# Reshaping a Nanobody Against a Clostridium Protein

The target is a methylphosphotriester-DNA--protein-cysteine methyltransferase family protein from Clostridium; the sequence shown may be one domain of it.

Target sequence: MILKEEEKWDGVINNDENYDGLFYYGVKTTGIVCKPSCKSKEPLRDNVMFFNSFEEAVDKGFRPCKRCRPDLLTFNPIDELAFKIKELFDSYYSSNIELEEKLNGLGVSQNHMIKVFSDKFGITPVKYINALRIEKALALLENTDDTVINIAFLCGFESTSNFYGFFKKQIGITPSEYRSRL

Starting nanobody, numbered sequentially along the chain: QVQLVESGGGLVQAGGSLRLSCAASGRTFGVYTMGWFRQAPGKEREFVAAINENLGLTYYADSVKGRFTISRDNAKNTVYLQMNSLKPEDTAVYYCAARRSLLVLDFREGNIDYWGQGTQVTVSS

Modelled complex:
Amino acid sequence: MILKEEEKWDGVINNDENYDGLFYYGVKTTGIVCKPSCKSKEPLRDNVMFFNSFEEAVDKGFRPCKRCRPDLLTFNPIDELAFKIKELFDSYYSSNIELEEKLNGLGVSQNHMIKVFSDKFGITPVKYINALRIEKALALLENTDDTVINIAFLCGFESTSNFYGFFKKQIGITPSEYRSRL
Amino acid sequence: QVQLVESGGGLVQAGGSLRLSCAASGRTFGVYTMGWFRQAPGKEREFVAAINENLGLTYYADSVKGRFTISRDNAKNTVYLQMNSLKPEDTAVYYCAARRSLLVLDFREGNIDYWGQGTQVTVSS
């Protein structure tokens, strides 16, 4: 499991059950270990330690939370692969060349990657990447004076007509109209 | 700002069907993932279903898969939850929710930007 601490922390504060079984967190002041989706009171970041397994937390003296029962979770290597794939999409969605290179480094076939991601998240990689690109486009339209043409290519769209068509279908109005209504 | 108004709740017998509606107003032009949560008496609010408005992407809690269908009418800016084969365990207040994200993976209680007031669904045995 290769997650950065800032991603783990985001999972904790958002009670993200997609991370359950991938890591655990312990609250130093209480000595309690929880799963990321635990609905208990949000801890202070400085009091939090992360563990790769429930057993590691127990070895360090933590006890399982009675509310979220992290001791009852099972290991899920398919979820781990799905999250690795998502991490690559999140990081490289605007460059097809870089993304393909990183995905090849995982050592799984394209068909297996698509199935693993789609089964876990309920969305195809293509649709997910397009959603990421449109979110970046919205941010650029809101926060910069870049031309719509430049925004399309910065987001990884191959043509402006594809960008306009997808943006209007997704958002309901053109990129220029969106910007004018800000 | 988004305002969410639920309707369609009520009393129904086990095995029956009910359709919830959530009318969204304000700035809902496809920038929001919308969905439903529910809260049974004495329990925490839980995810039910979510839909990305223009991609047609849908997600369901395991407990409702195959029985519930979420959909959206873009012309009416309304999200629906069709609930079939209802069970007493489905009894809850159902809340419409909206989050400014095209990524349904982030549709969690802690990340919801707007909530509706809720509509009661009661399933009798």

Every structure and every verdict on binding below is computed, inferred from how favorable a modeled interface looks, and none has been measured.

## Step 1: G30R, N52Q and L105W

Three substitutions entered the starting design together: G30R in CDR1, N52Q in CDR2 and L105W in CDR3. The combination was predicted to bind better, and it became the best design so far. The starting nanobody had no reliable docked arrangement, so there are no earlier contacts to compare. In the new model, the binder's R30 side chain hydrogen-bonded to the backbone of target residues K169 and Q170 and lay against I171 and G172. W105 rested on the target's K86, F121 and Y128, while Q52 made no steady contact. Tryptophan's broad aromatic surface probably suits that patch, but the three changes cannot be credited separately.

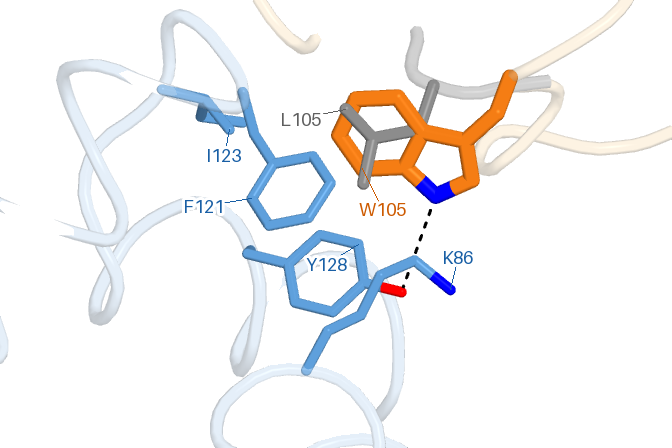
Close-up of L105W, with the old side chain in gray, the new one in orange and target residues K86, F121, I123 and Y128 in blue. Only one of the repeated predictions is pictured each time, with dashes for its possible hydrogen bonds; the discussion ignores those that don't recur across predictions.

## Step 2: F29Y and S101G

This step paired F29Y in CDR1 with S101G in CDR3. The pair was expected to enhance affinity, and it was carried forward as the best design so far. F29 had made no steady contact; Y29 lay against the target's R181. Position 101 only grazed E135, before and after. The whole pose also shifted. The binder's R99 gained a salt bridge with E135, L55 settled on Q170, and the W105 side chain hydrogen-bonded to the backbone of F121. In exchange, R27 and T28 lost their contacts with R181 and Y178, and R30 lost its hydrogen bond to K169. With so much moving at once, the contacts do not show which substitution mattered more.

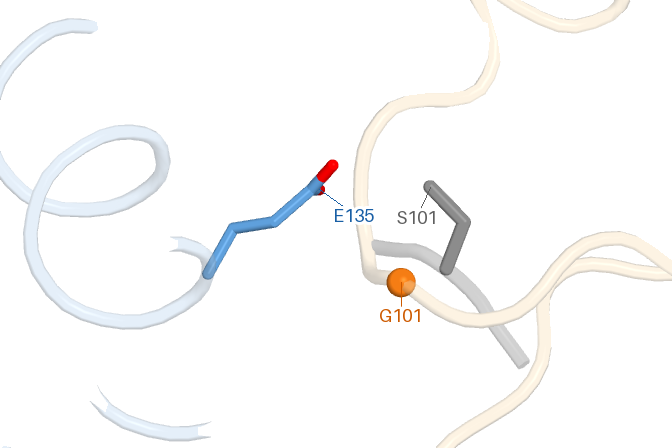
Close-up of S101G beside target residue E135.

## Step 3: R99P and W105L

Two CDR3 residues changed here, R99 to proline and W105 to leucine. The variant was predicted to bind far worse, so the best design so far stayed in place. In that design, R99 formed a salt bridge with the target's E135, and W105 lay against F121, I123 and Y128 while hydrogen-bonding to the F121 backbone. The variant gave no trustworthy docked pose, so its own contacts cannot be read. One likely factor is charge: proline cannot replace arginine's positive charge opposite E135. The leucine may have hurt as well.

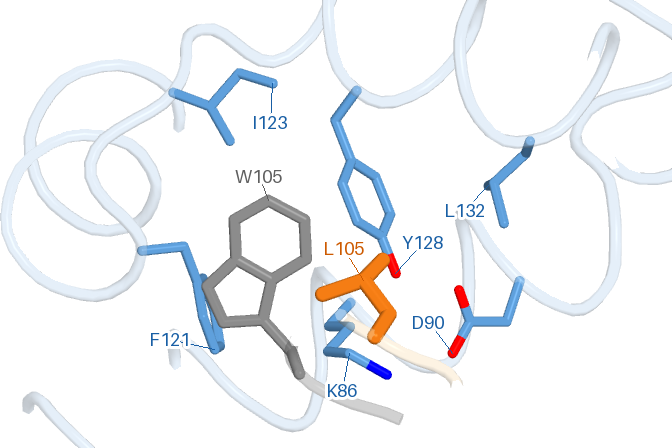
Close-up of W105L, the variant laid onto the earlier design's pose, with target residues K86, D90, F121, I123, Y128 and L132.

## Step 4: L57T, L102R and W105F

L57T in CDR2 was combined with L102R and W105F in CDR3. The result was expected to be a much weaker binder, and it was set aside. In the best design so far, L57 made only slight contact with the target's I123. L102 sat against I134, and its backbone hydrogen-bonded to E135. W105 kept its place on F121, I123 and Y128. No dependable pose emerged for the variant. Arginine's charge was probably a poor match for the greasy surface of I134, although the loss of tryptophan may have contributed too.

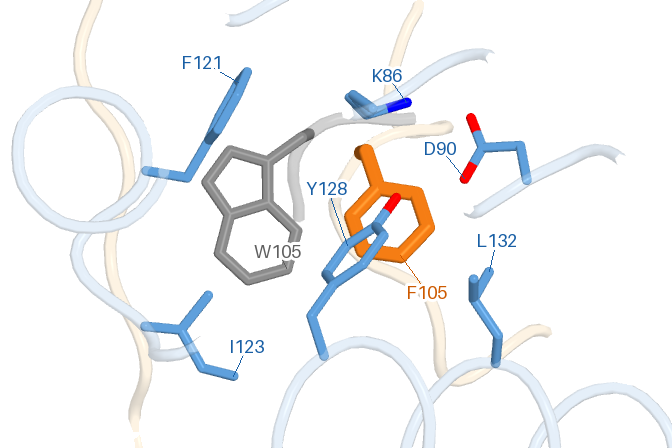
Close-up of W105F, the variant laid onto the earlier design's pose, with target residues K86, D90, F121, I123, Y128 and L132.

## Step 5: L55V and R100L

L55V in CDR2 was tried with R100L in CDR3. Affinity was expected to fall sharply, and the best design so far was kept. There, L55 lay against the target's Q170, and R100 made a salt bridge with E142. The model could not place the variant with confidence. Leucine at position 100 carries no charge to pair with E142, which may explain much of the drop, but the smaller valine at position 55 was never tested alone.

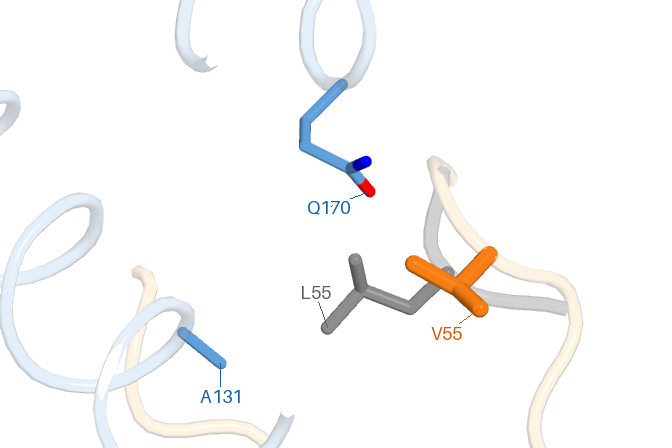
Close-up of L55V, the variant laid onto the earlier design's pose, with target residues A131 and Q170.

## Step 6: G101I and W105Y

Both substitutions fell in CDR3: G101I and W105Y. Compared with the best design so far, the variant was predicted to bind far worse, and it was not carried forward. G101 had barely met the target's E135, whereas W105 was in full contact with F121, I123 and Y128. The variant's docking was unresolved. Tyrosine is aromatic, but it is smaller than tryptophan and may have covered less of this patch. The bulk added at position 101 is an equally open explanation.

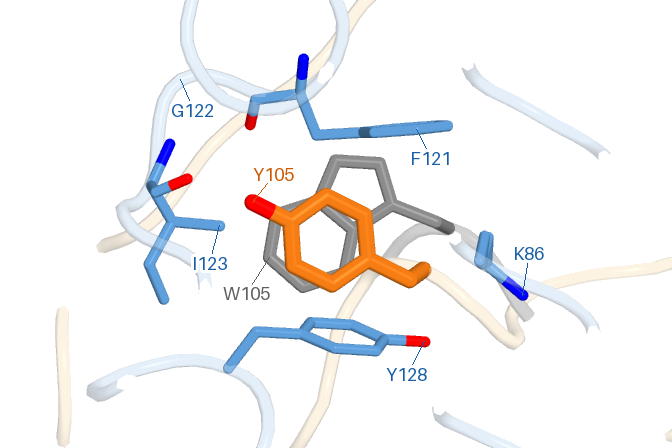
Close-up of W105Y, the variant laid onto the earlier design's pose, with target residues K86, F121, G122, I123 and Y128.

## Step 7: L55F and R100S

Position 55 received a larger side chain, L55F, alongside R100S. This variant, too, was expected to be a far weaker binder, leaving the best design so far unchanged. The contacts at stake were L55 against the target's Q170 and the salt bridge from R100 to E142. Again, no reliable pose was found. Serine is uncharged, so it could not have kept that salt bridge; this is a plausible cause, though phenylalanine's extra size at position 55 could be another.

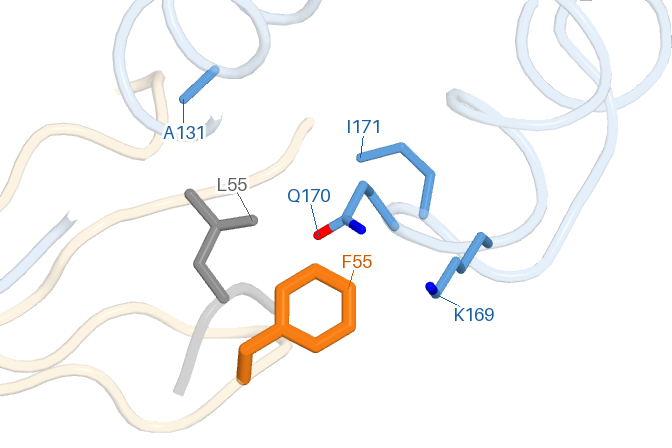
Close-up of L55F, the variant laid onto the earlier design's pose, with target residues A131, K169, Q170 and I171.

## Step 8: Y29F and W105L

Y29F returned position 29 to its starting residue, and W105L came with it. The variant was predicted to bind worse, and the best design so far was retained. This time the model gave a readable pose. F29 had no steady contact, where Y29 had lain against the target's R181. L105 still touched F121 and Y128 but lost I123 and the hydrogen bond to the F121 backbone. The pose shifted, and R30 regained contacts with K169, I171 and G172, evidently without making up the difference. Leucine is smaller than tryptophan and has no side-chain hydrogen-bonding group, which probably accounts for part of the loss.

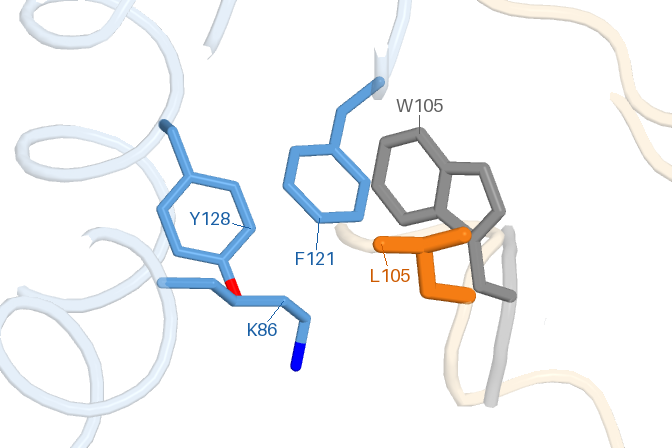
Close-up of W105L, the old binder laid onto the new pose, with target residues K86, F121 and Y128.

## Step 9: Y29L, Y59K and L102Q

One substitution was made in each CDR: Y29L, Y59K and L102Q. Together they were expected to reduce affinity greatly, and none was kept. In the best design so far, Y29 lay against the target's R181, Y59 brushed F83 and K120, and L102 sat on I134 with its backbone bonded to E135. The variant had no pose firm enough to interpret. Lysine at position 59 would have brought a positive charge toward the target's K120, also positive, which may have been unfavorable. The other two changes remain possible causes.

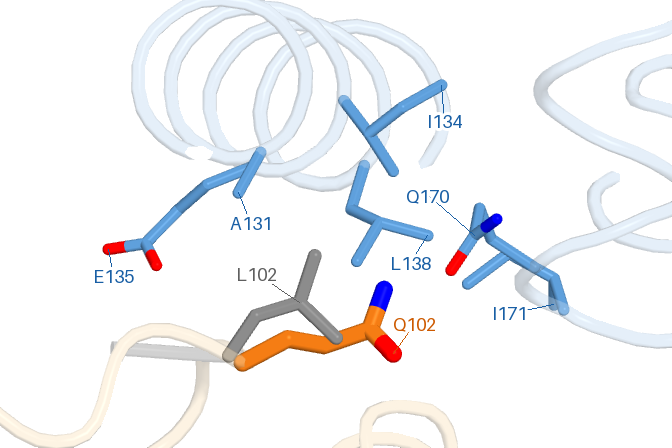
Close-up of L102Q, the variant laid onto the earlier design's pose, with target residues A131, I134, E135, L138, Q170 and I171.

## Step 10: N54S, R100L and L103W

N54S in CDR2 joined R100L and L103W in CDR3. The trio was predicted to bind far worse than the best design so far, which stood. Before the change, the N54 side chain hydrogen-bonded to the backbone of the target's Q170, and R100 paired with E142. L103 lay against A131, L132 and E135, and its backbone hydrogen-bonded to E135. Afterward, the docking was too uncertain to read. Tryptophan may simply have been too large for leucine's place, but all three positions had contacts to lose.

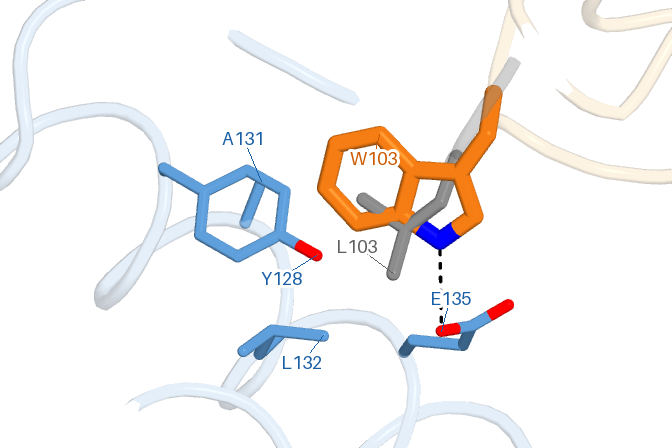
Close-up of L103W with target residues Y128, A131, L132 and E135.

## Step 11: R30H, N54Y and W105V

R30H, N54Y and W105V again touched all three CDRs. The variant was expected to be a much weaker binder, and it was dropped. In the best design so far, R30 lay against the target's E142, N54 held the Q170 backbone, and W105 covered F121, I123 and Y128. The model offered no convincing placement for the new version. Valine is far smaller than tryptophan and probably left much of that patch uncovered, though the shares of the three changes cannot be separated.

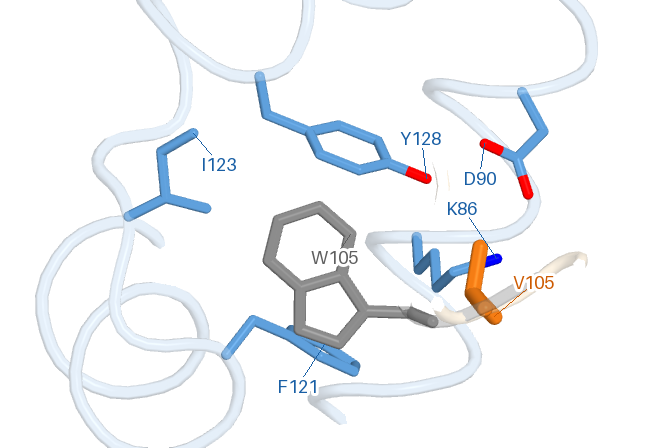
Close-up of W105V, the variant laid onto the earlier design's pose, with target residues K86, D90, F121, I123 and Y128.

## Step 12: M34D and Y59W

M34D in CDR1 was paired with Y59W in CDR2. The pair was predicted to bind better and became the best design so far. Position 34 had no steady target contact with either residue. At position 59 the change was visible: Y59 had only skimmed the target's F83 and K120, while W59 lay against K120 and F121. Elsewhere, L102 added contacts with L138 and I171, and W105 added K86. The larger aromatic surface of W59 is a reasonable explanation, but M34D was not tested separately.

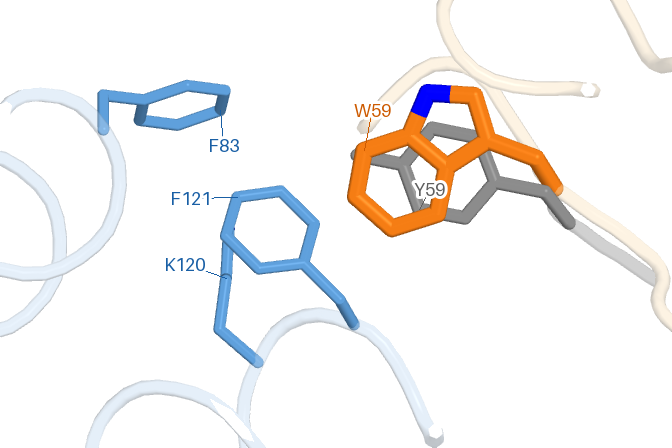
Close-up of Y59W with target residues F83, K120 and F121.

## Step 13: L55A and L102H

L55A in CDR2 and L102H in CDR3 were made together. A large loss of affinity was expected, so the best design so far did not change. In it, L55 rested on the target's Q170, and L102 sat among I134, L138 and I171 with its backbone bonded to E135. The variant's pose was not reliable. Histidine is more polar than leucine and probably suits those three greasy residues less well; trimming position 55 to alanine may have added to the damage.

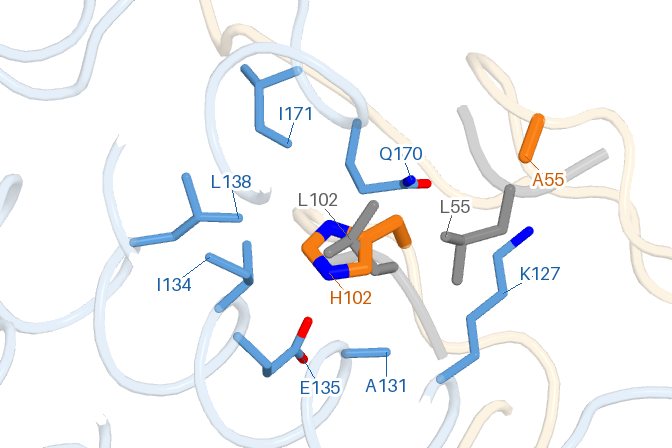
Close-up of L102H and L55A, the variant laid onto the earlier design's pose, with target residues K127, A131, I134, E135, L138, Q170 and I171.

## Step 14: L102H and N111D

L102H appeared again, now with N111D, also in CDR3. The variant was predicted to bind far worse and was not adopted. N111 had no steady contact with the target, whereas L102 was well buried against I134, L138 and I171. No sound pose was available for comparison. Suspicion falls on the polar histidine, but N111D introduced a negative charge and cannot be ruled out.

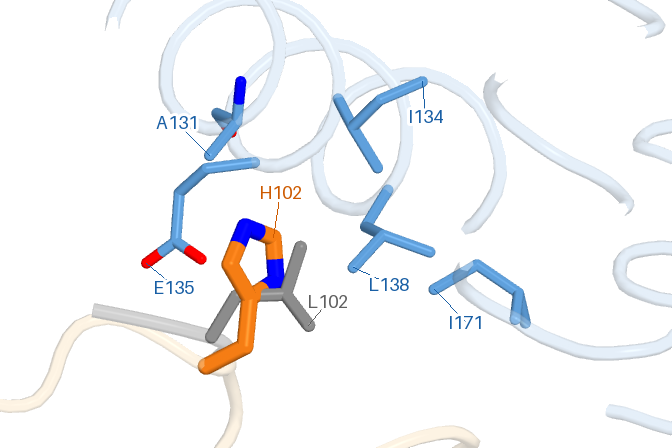
Close-up of L102H, the variant laid onto the earlier design's pose, with target residues A131, I134, E135, L138 and I171.

## Step 15: T28P and L57I

T28P in CDR1 was combined with L57I in CDR2. The variant was expected to be a stronger binder, and it replaced the best design so far. Neither position explains this directly: residue 28 had no steady contact before or after, and residue 57 lay against the target's I123 both times. The gains came elsewhere, with Y29 reaching Y178, R30 reaching L182 and L55 reaching A131. How the two substitutions led to those contacts is not clear from the model.

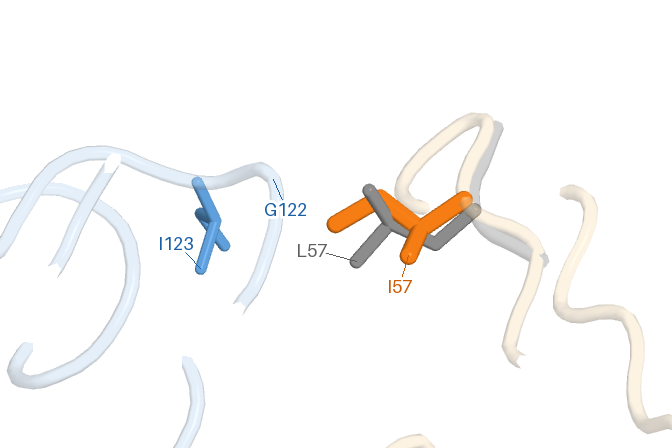
Close-up of L57I with target residues G122 and I123.

## Step 16: L55A, L102H and E109A

L55A and L102H returned, joined by E109A in CDR3. The variant was predicted to bind far worse, and the best design so far held. Here the pose could be read. A55 only grazed the target's Q170, where L55 had lain against A131. H102 kept its backbone hydrogen bond to E135 and its contact with I134, and added A131, but lost L138 and I171. Position 109 had no steady contact either way. I57 and W59 also lost their hold on I123 and K120. Alanine's small side chain probably left position 55 underfilled, though H102 may have mattered as much.

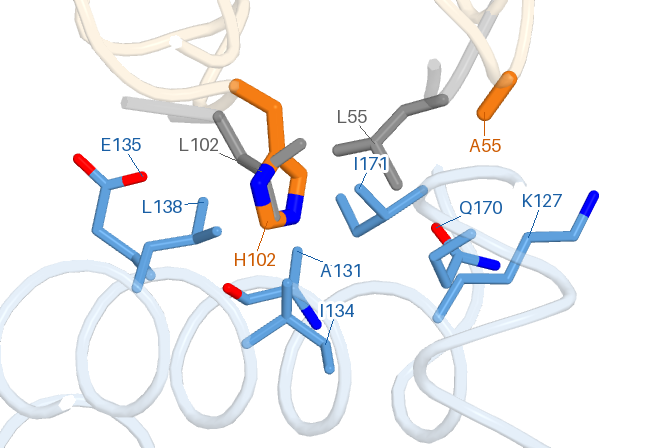
Close-up of L102H and L55A with target residues K127, A131, I134, E135, L138, Q170 and I171.

## Step 17: T33S and L55A

T33S in CDR1 accompanied L55A in CDR2. Affinity was expected to drop greatly, and the variant was rejected. Position 33 had no steady contact with either residue, while A55 lost the contact L55 had made with the target's A131. W105 shifted onto A131 and L132, giving up F121 and its backbone hydrogen bond, and W59 left K120. Alanine's smaller size is the likelier cause, since it removed a direct contact, but T33S was not isolated.

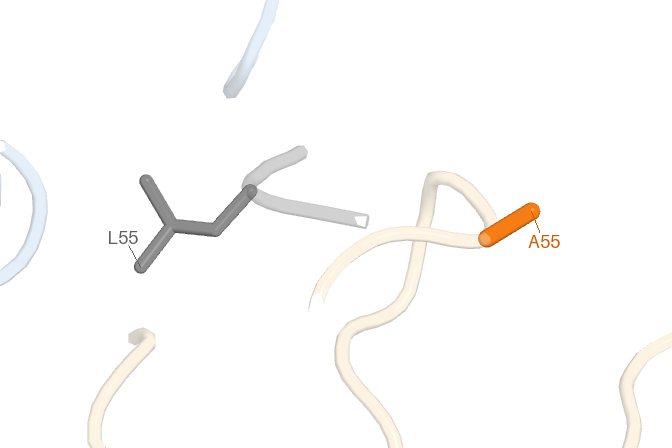
Close-up of L55A, the old binder laid onto the new pose, with no target residue close enough to be drawn.

## The best design overall

The best design was the one reached in Step 15, and it was predicted to bind far better than the starting nanobody. It carries T28P, F29Y, G30R, M34D, N52Q, L57I, Y59W, S101G and L105W.

Final sequence: QVQLVESGGGLVQAGGSLRLSCAASGRPYRVYTDGWFRQAPGKEREFVAAIQENLGITWYADSVKGRFTISRDNAKNTVYLQMNSLKPEDTAVYYCAARRGLLVWDFREGNIDYWGQGTQVTVSS

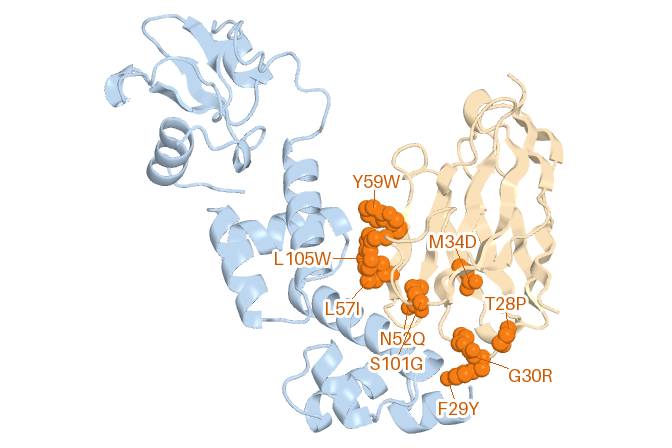
The whole final complex, with the target in pale blue, the binder in pale orange and the side chains that differ from the start as orange spheres.

## What this target wants from a binder

The predictions favor a nanobody that covers a greasy, partly charged surface with all three CDRs. Position 105 looks most demanding. Tryptophan lay against the target's K86, F121, I123 and Y128, and every variant with leucine, phenylalanine, tyrosine or valine there was predicted to be weaker, though always alongside another change. Position 59 also seems to favor tryptophan, against K120 and F121; the variant with lysine fared badly.

Position 102 calls for a greasy side chain among I134, L138 and I171. Arginine, glutamine and histidine all appeared in much weaker variants. Position 55 appears to need leucine itself, since valine, phenylalanine and alanine each coincided with a large loss. L103, against A131, L132 and E135, is best left alone on the single, combined test available.

Charge matters at the edges. R99 pairs with the target's E135, R30 with E142 and D106 with K86. R100 paired with E142 in an earlier model, and variants that removed its charge did poorly, but it is not among the main contacts of the final one. Y29, near I173, Y178 and R181, and N54, bonded to the Q170 backbone, also appear worth keeping.

The predictions therefore advise against shrinking W105, placing polar or charged groups at position 102, or discarding the arginines that face acidic residues. Because every step combined substitutions, these remain well-supported suspicions, and single changes would be the way to test them.